# Substitutions at a Minibinder Interface on a RelE/ParE Family Toxin

Target, a bacterial type II toxin-antitoxin system toxin of the RelE/ParE family: MKPLRFVGSSLDDLRSMPATVRHALGIELMTVQYGGEPRDFKPMKAVGADAYEIRYRDIHGAFRVIYVARLADAVYVLHAFQKKTQKTPKSDIDLAARRYKSIGE

Starting minibinder, 87 residues: MSEIQKKVIKAIKIIVKTTEFWKTEIFPDDKNRELIERLIRFIKKIEKKLKSKGGKMSPEELEEIVKKAKKRRKKLIKKLRKYLEKE

A model of the two together, with the target as the first chain:
Amino acid sequence: MKPLRFVGSSLDDLRSMPATVRHALGIELMTVQYGGEPRDFKPMKAVGADAYEIRYRDIHGAFRVIYVARLADAVYVLHAFQKKTQKTPKSDIDLAARRYKSIGE
Amino acid sequence: MSEIQKKVIKAIKIIVKTTEFWKTEIFPDDKNRELIERLIRFIKKIEKKLKSKGGKMSPEELEEIVKKAKKRRKKLIKKLRKYLEKE
């Protein structure tokens, strides 16, 4: 089991989400810390080779958390956001990719 | 202190630290806090027992303690998911 580390504003972004969304995404992050798989996730190769995106939707909309779990020291949370289009916006991908490159410094 | 005792204490400390994070950052405002606090109290009792009696425990007993802590944490996740399904 590994600790969580939040890169940039990702913790504040998660904390600002509606409570039910924050709880749901938090439970999925807990699962990742144990070495399990989220209920709904996909690879995010544009961000990095071992990056993934947790997917969650409820009455508030579609929400995403981009993370890296393969590193030995921690599960890194790169970006938490609300998805307002069918595709993850390029700006969110680019932000997560920049944060991906910053881990390990 | 033995090598296995050191590893077990480290594992228990990580579980405490991550569970405290969940209480403060993920569930700061609500009814699930009591479930999380119960887990923290249970694991802290284990940590205290390890510090006082860990040298008298067999490697098998030490490993079983970590297994119990992990199992209790898994039960917490199931309860939290069940709570979310009601909202």

The structures here are computed, and every statement about binding comes from a prediction model, not from a laboratory test.

The binder meets a mostly helical face of the target. Its nonpolar parts include the target's M1, L4, F6, L11, I27, M30 and Y34. Around them lie charged and polar groups: the target's R15, R22, H23, E28, Q33 and R39.

The binder reaches this face mainly with helix 1 and helix 3. From helix 1, F21 contacts the target's L4, F6 and L11, W22 contacts M1, M30 and Y34, and E25 forms a salt bridge with R15. F27, in the loop after helix 1, rests on H23, I27 and M30. From helix 3, I77 and L80 add nonpolar contacts, while R81 and E85 pair with the target's E28 and R39.

Each mutant below is compared with the parent, the best design up to that point. The starting design is the first parent.

## 1. R81->Y

R81 sits on helix 3 of the binder. What happens when tyrosine replaces this arginine?

Predicted affinity is about the same, so the parent stays. In the parent, R81 forms a salt bridge with the target's E28, hydrogen bonds to T31 and lies against I27 and R39, the latter a like charge. Y81 gives up the salt bridge but hydrogen bonds to both E28 and T31 and still touches I27 and R39. The polar contacts that tyrosine keeps may offset the lost charge pairing.

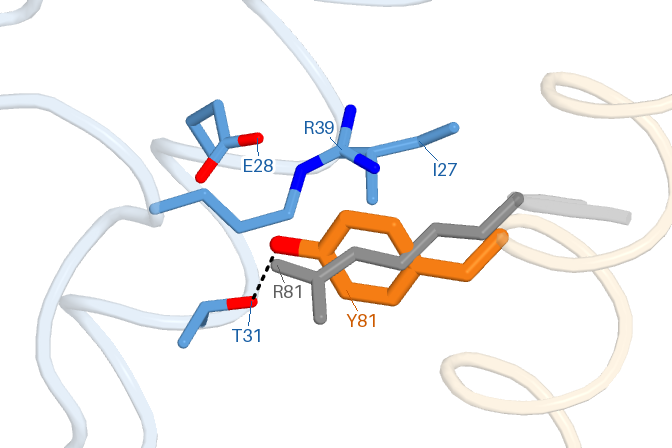
R81->Y in close-up, with the old side chain in gray, the new one in orange and the target's I27, E28, T31 and R39 in blue. Dashes in these pictures mark polar contacts in a single prediction; only those that persist from model to model count as bonds in the text.

## 2. L84->H

Near the end of helix 3, the substitution L84->H exchanges a nonpolar side chain for a polar, aromatic one. Does the target accept it?

The mutant is predicted to strengthen binding, and it becomes the new parent. L84 contacts the target's H23, A24 and I27. H84 contacts A24 and Y56, and its side chain hydrogen bonds to the backbone of T20. Binder residue D29 also gains a hydrogen bond to H23. Histidine probably suits this spot because it can make a polar contact and a nonpolar one together.

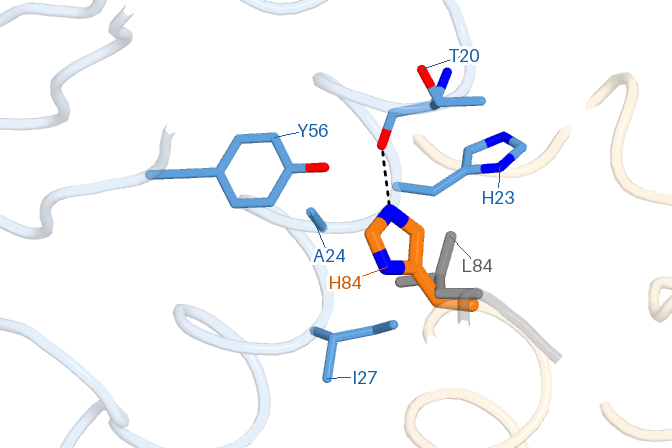
L84->H in close-up, with the target's T20, H23, A24, I27 and Y56.

## 3. F27->Q/D30->H

This mutant changes two binder residues: F27 in the loop after helix 1, and D30 at helix 2. How does the pair fare?

It is predicted to weaken binding by a wide margin, and the parent is kept. In the parent, F27 lies against the target's H23 and I27, and D30 against H23. The model places neither Q27 nor H30 reliably, so no new contacts can be read. Swapping a nonpolar ring for a polar amide may be part of the cost, but the two substitutions are not separated here.

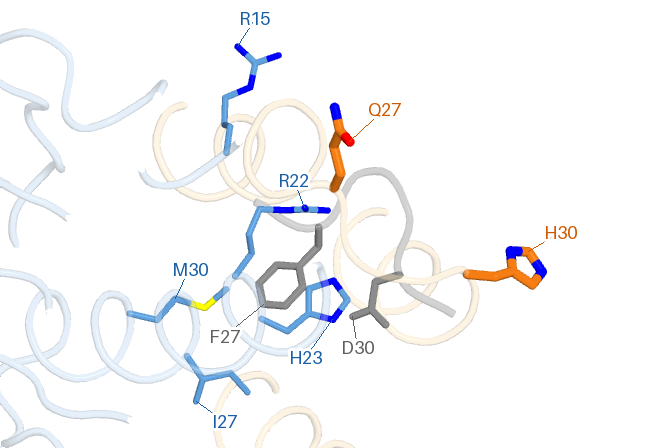
F27->Q/D30->H in close-up, with the target's R15, R22, H23, I27 and M30.

## 4. R73->W

R73 is on helix 3, facing the target's M1. What if it becomes tryptophan?

Predicted affinity is far higher, and W73 is carried forward. R73 touches only M1 in the parent, whereas W73 covers M1, M30 and Y34. Nearby, the binder's I14 now meets P3, L76 meets M30, and T18 trades its contact with P3 for a hydrogen bond to Q33. A large aromatic side chain likely suits this nonpolar patch better than a charged one.

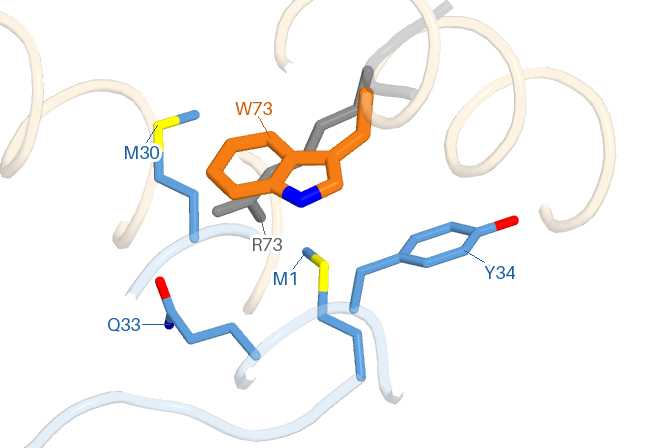
R73->W in close-up, with the target's M1, M30, Q33 and Y34.

## 5. I15->V

On helix 1, I15->V trims a nonpolar side chain by one carbon. Is so small a change felt?

Yes: the mutant is predicted to weaken binding, and the parent remains. Both I15 and V15 contact the target's M1, so the list of contacts does not separate them. Valine's smaller nonpolar surface is a possible reason.

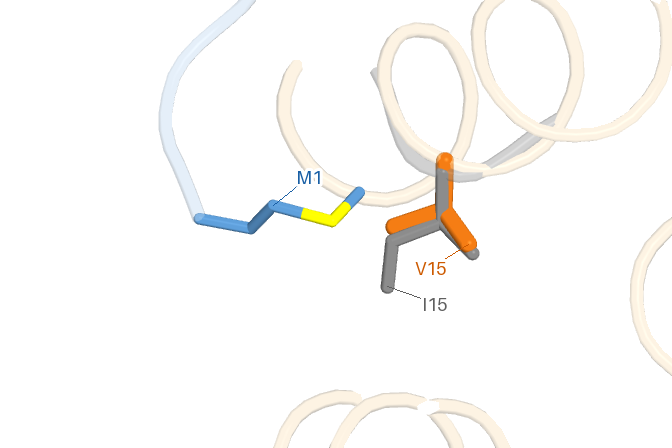
I15->V in close-up, with the target's M1.

## 6. D29->Y/L76->G

Here a loop residue, D29, becomes tyrosine while L76 on helix 3 becomes glycine. What do the two do together?

Predicted affinity is far lower, and neither substitution is kept. D29 only grazes the target's H23 and L76 contacts M30, but Y29 and G76 hold no lasting contact with the target. F27 also loses M30, although the backbone of I26 gains a hydrogen bond to H23. Glycine has no side chain with which to replace leucine's nonpolar contact, which may contribute. The share of each substitution is unknown.

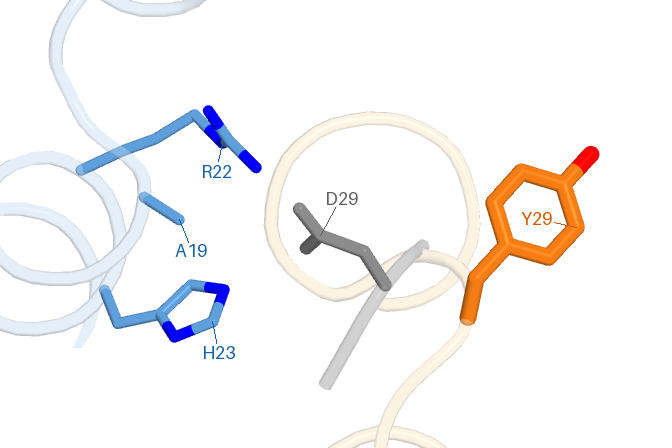
D29->Y in close-up, with the target's A19, R22 and H23.

## 7. H84->D

Position 84 on helix 3 now holds histidine. Would aspartate, also polar, do as well?

It would not: the mutant is predicted to weaken binding, and H84 stays. The parent's H84 hydrogen bonds to the backbone of T20 and contacts A24, I27 and Y56. D84 loses T20 and Y56 and makes only slight contact with H23, A24 and I27. F27 also lets go of I27. A short, charged side chain seems a poor substitute for an aromatic one that makes both kinds of contact.

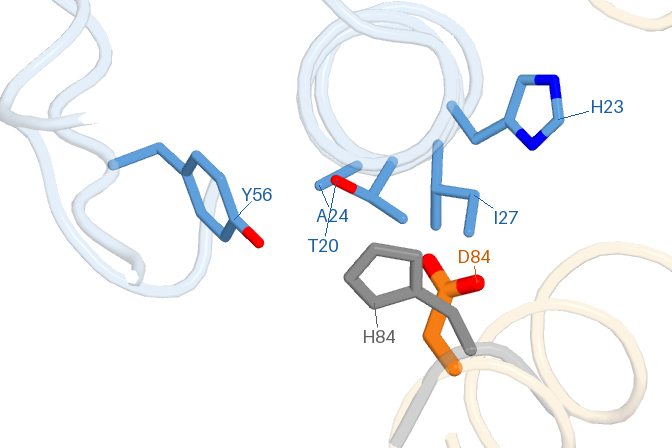
H84->D in close-up, with the target's T20, H23, A24, I27 and Y56.

## 8. W73->Q

The tryptophan at position 73 of helix 3 gives way to glutamine. Can a polar side chain hold this place?

The mutant is predicted to weaken binding greatly, so W73 is retained. Q73 still touches the target's M1 and Y34, and hydrogen bonds to Y34, but it loses M30. T18 drops its hydrogen bond to Q33, and W22 gives up L4 and G26 while gaining M1. The new hydrogen bond apparently does not repay the lost aromatic surface.

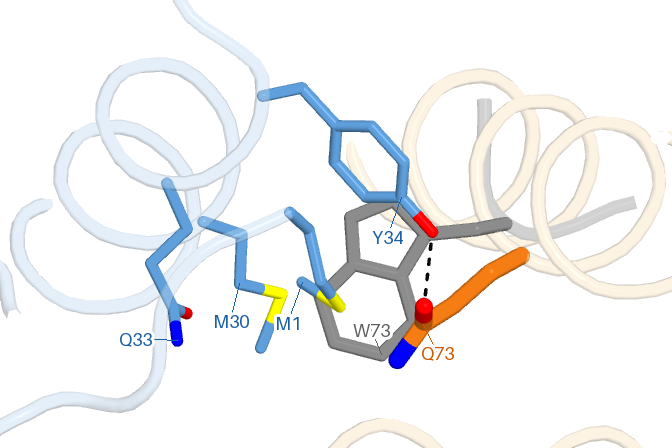
W73->Q in close-up, with the target's M1, M30, Q33 and Y34.

## 9. E85->R

E85, near the end of helix 3, faces the target's R39. What follows from reversing its charge?

Predicted affinity barely moves, and the parent is kept. E85 forms a salt bridge with R39, while R85 puts a like charge near it. Charge alone would suggest a loss, so the contacts do not explain this result.

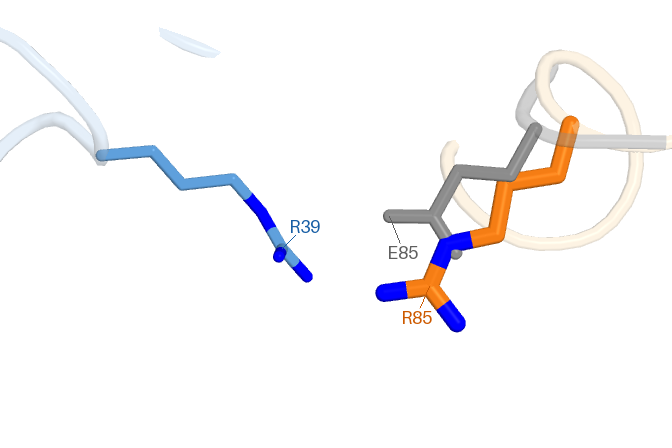
E85->R in close-up, with the target's R39.

## 10. I14->L/I15->H

Two neighbors on helix 1 change together: I14 to leucine and I15 to histidine. What is the combined effect?

The double mutant is predicted to weaken binding, and the parent stands. L14 keeps the target's P3 and adds M1, and H15 still contacts M1. T18 exchanges its hydrogen bond to Q33 for contact with M1, and K70 now reaches Y34. A polar side chain at position 15 may be less suited to M1, but the pair does not show which substitution is responsible.

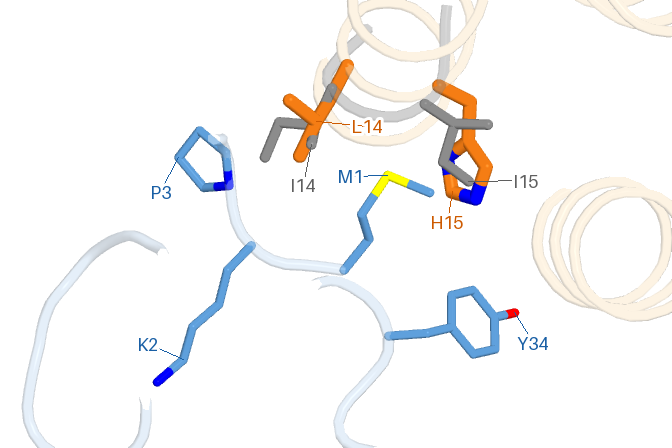
I14->L/I15->H in close-up, with the target's M1, K2, P3 and Y34.

## 11. R81->P

Position 81 of helix 3 comes up again, this time with proline in place of arginine. How does the mutant compare?

Predicted affinity is far lower, and R81 stays. The salt bridge with the target's E28 and the hydrogen bond to T31 vanish, leaving P81 with a faint touch on I27. H84 also loses its contacts with T20, A24 and I27. Proline tends to disrupt helices, which may be why the harm extends beyond its own side chain.

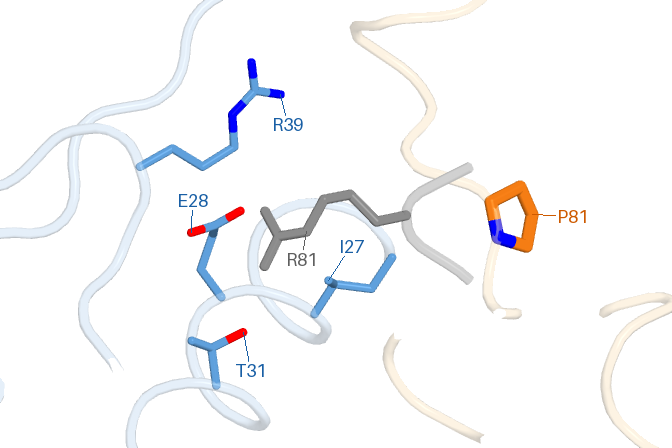
R81->P in close-up, with the target's I27, E28, T31 and R39.

## 12. F27->L

In the loop after helix 1, F27->L replaces an aromatic side chain with a smaller nonpolar one. Is the ring needed?

Apparently not, since predicted affinity is nearly unchanged; the parent is kept all the same. F27 contacts the target's H23, G26, I27 and M30, while L27 keeps only H23. The backbone of I26 also loses its hydrogen bond to R22. Fewer contacts might have been expected to lower the predicted affinity, so they do not account for the outcome.

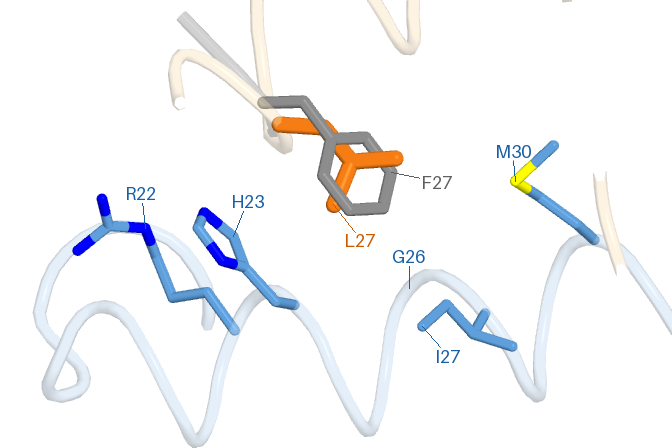
F27->L in close-up, with the target's R22, H23, G26, I27 and M30.

## 13. W73->I

Isoleucine is nonpolar, like tryptophan, but smaller and not aromatic. Is that enough at position 73 of helix 3?

The mutant is predicted to bind far more weakly, and W73 remains. I73 holds the target's Y34 but loses M1 and M30. W22 loses L4, G26 and L29, while T18 gains M1. Being nonpolar does not seem sufficient here; the breadth of the tryptophan probably matters too.

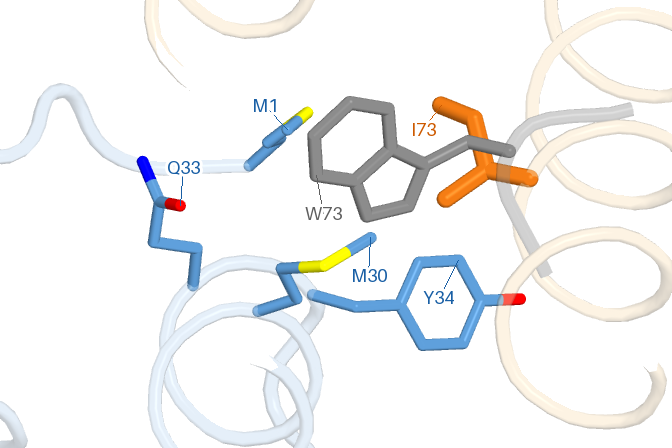
W73->I in close-up, with the target's M1, M30, Q33 and Y34.

## 14. F27->L/K70->R

F27->L returns, now joined by K70->R on helix 3, which keeps the positive charge. Does the company change anything?

Predicted affinity again stays about level with the parent, which is not replaced. L27 keeps only H23 of F27's contacts, and the backbone hydrogen bond from I26 to R22 is lost once more. K70 grazes the target's M1 and Y34, whereas R70 settles against Y34. That added contact brings no visible benefit.

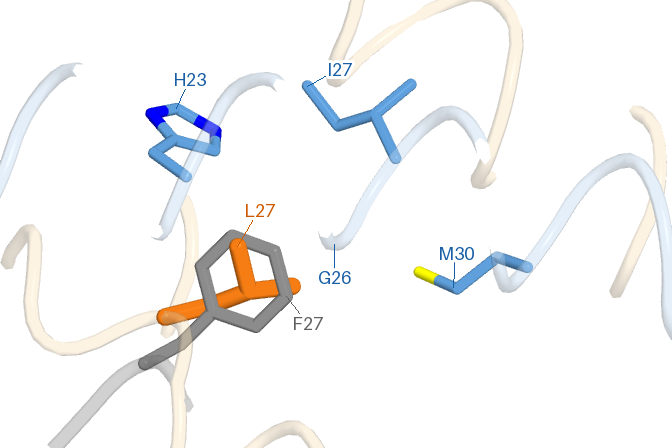
F27->L in close-up, from the mutant that also carries K70->R, with the target's H23, G26, I27 and M30.

## 15. L76->F

On helix 3, L76->F enlarges a nonpolar side chain and makes it aromatic. Is bigger better here?

No, the mutant is predicted to weaken binding, and L76 is kept. Both side chains contact the target's M30, and the backbone of I26 even gains a hydrogen bond to H23. Nothing in the contacts explains the loss.

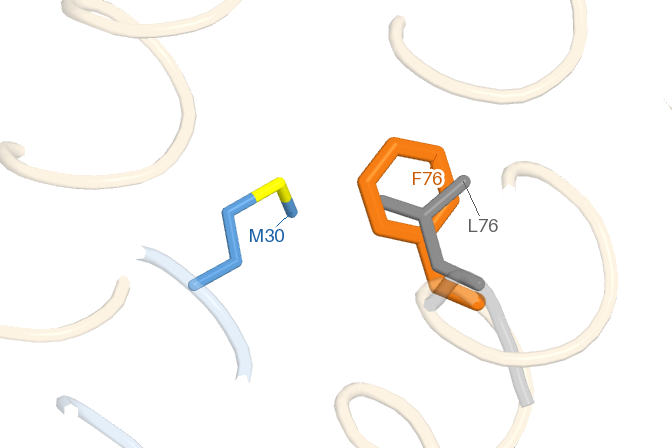
L76->F in close-up, with the target's M30.

## 16. I77->R/R81->Y

This mutant places arginine at position 77 and tyrosine at position 81, both on helix 3. What does the pair do?

Binding is predicted to weaken severely, and the parent holds. I77 contacts the target's M30; R77 touches M30 and T31 and hydrogen bonds to T31. Y81 keeps I27, R39 and a hydrogen bond to E28, but loses the salt bridge and T31. F27 and L76 both lose M30, and H84 loses I27. R81->Y alone made little difference in an earlier parent, so suspicion falls on the charged R77 in a nonpolar area, though this parent was not tested with R77 alone.

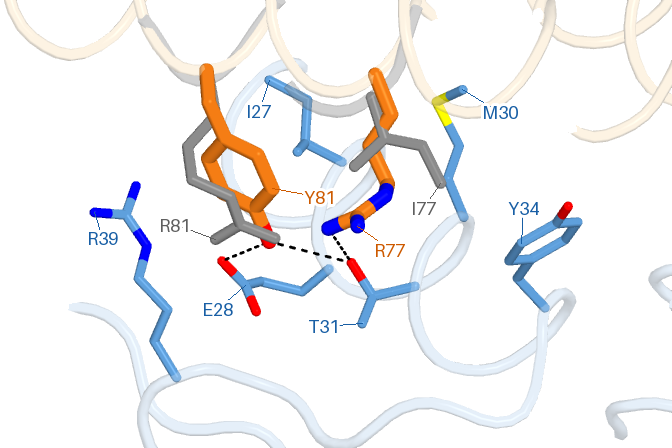
I77->R/R81->Y in close-up, with the target's I27, E28, M30, T31, Y34 and R39.

## 17. F21->Y/K74->D

F21 on helix 1 gains a hydroxyl as tyrosine, and K74 on helix 3 switches from positive to negative. How does the mutant compare?

Predicted affinity falls far below the parent's, and both substitutions are dropped. F21 sits against the target's L4, F6 and L11, and K74 against Y34. The model settles on no reliable position for Y21 or D74. A polar hydroxyl may be unwelcome among such nonpolar neighbors, but K74->D could equally be to blame.

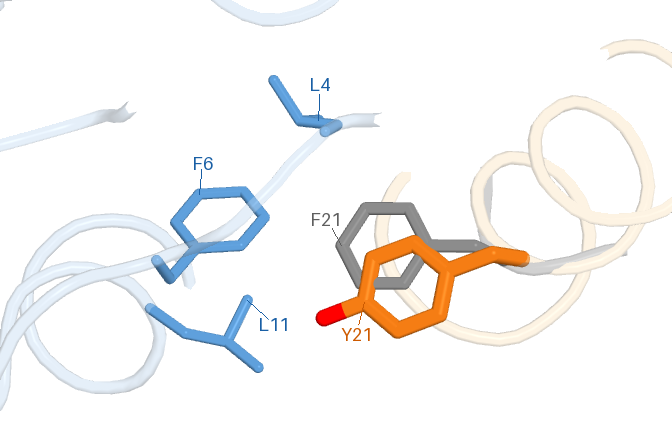
F21->Y in close-up, from the mutant that also carries K74->D, with the target's L4, F6 and L11.

## 18. P28->S/I77->V

The loop residue P28 becomes serine, and I77 on helix 3 becomes valine. Where does this leave binding?

The mutant is predicted to strengthen binding, and both substitutions are adopted. P28 has no lasting contact with the target, whereas S28 hydrogen bonds to R22 and H23 through its side chain and to H23 through its backbone. V77 keeps M30 and adds Y34. I26 gains a backbone hydrogen bond to H23, while L76 loses M30. Serine's polar side chain offers a plausible reason, yet the gain cannot be assigned to either substitution alone.

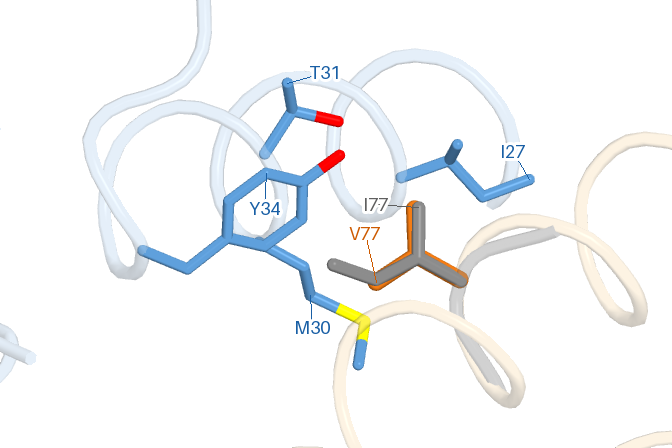
I77->V in close-up, from the mutant that also carries P28->S, with the target's I27, M30, T31 and Y34.

## The best design

This last mutant is the best overall. It carries P28->S, R73->W, I77->V and L84->H, and its predicted affinity is far higher than that of the starting design.

Final minibinder: MSEIQKKVIKAIKIIVKTTEFWKTEIFSDDKNRELIERLIRFIKKIEKKLKSKGGKMSPEELEEIVKKAKKRWKKLVKKLRKYHEKE

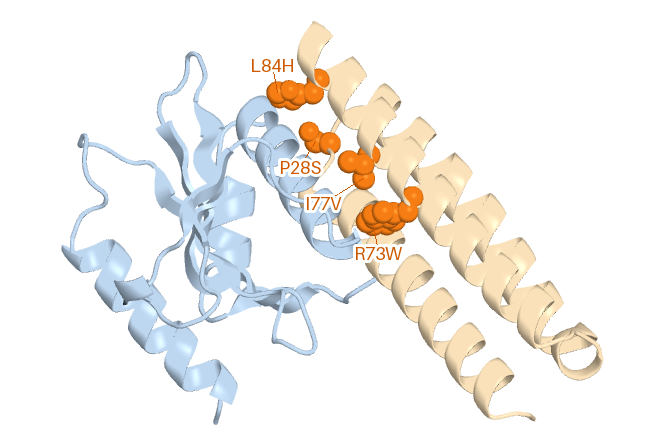
The whole final complex, with the target in pale blue, the binder in pale orange and the side chains that differ from the start as orange spheres.

## What this target wants from a binder

The predictions favor a broad aromatic side chain at position 73, against the target's M1, M30 and Y34. This is the best-supported lesson: tryptophan far outranks arginine, glutamine and isoleucine there. Position 84 favors histidine, which reaches the backbone of T20 as well as A24, I27 and Y56; leucine and aspartate both rank lower.

Helix 1 supplies nonpolar contacts. At position 15, isoleucine is preferred to valine, and histidine did poorly in a pair. F21 meets the nonpolar L4, F6 and L11, and its one replacement, tyrosine, came with a second change and a large predicted loss. Position 27 tolerates leucine as well as phenylalanine, while glutamine appeared only in a pair that fared badly. W22, E25 and L80 also make contacts in the final model, but they were never varied, so their importance is untested.

On helix 3, leucine at position 76 is favored over phenylalanine, and glycine there was part of a poor pair. Position 77 probably wants a modest nonpolar side chain, since valine appeared in a winning pair and arginine in a losing one. Position 81 accepts arginine or, in the starting design, tyrosine, but proline should be avoided. The salt bridge from E85 to R39 looks dispensable, as reversing the charge changed little. In the loop, serine at position 28 is promising beside R22 and H23, though its effect was never isolated.

Overall, the predictions favor wide nonpolar coverage of M1, M30 and Y34, with polar groups placed near T20, R22 and H23. They advise against giving up that coverage for a single new hydrogen bond, and against placing proline within helix 3.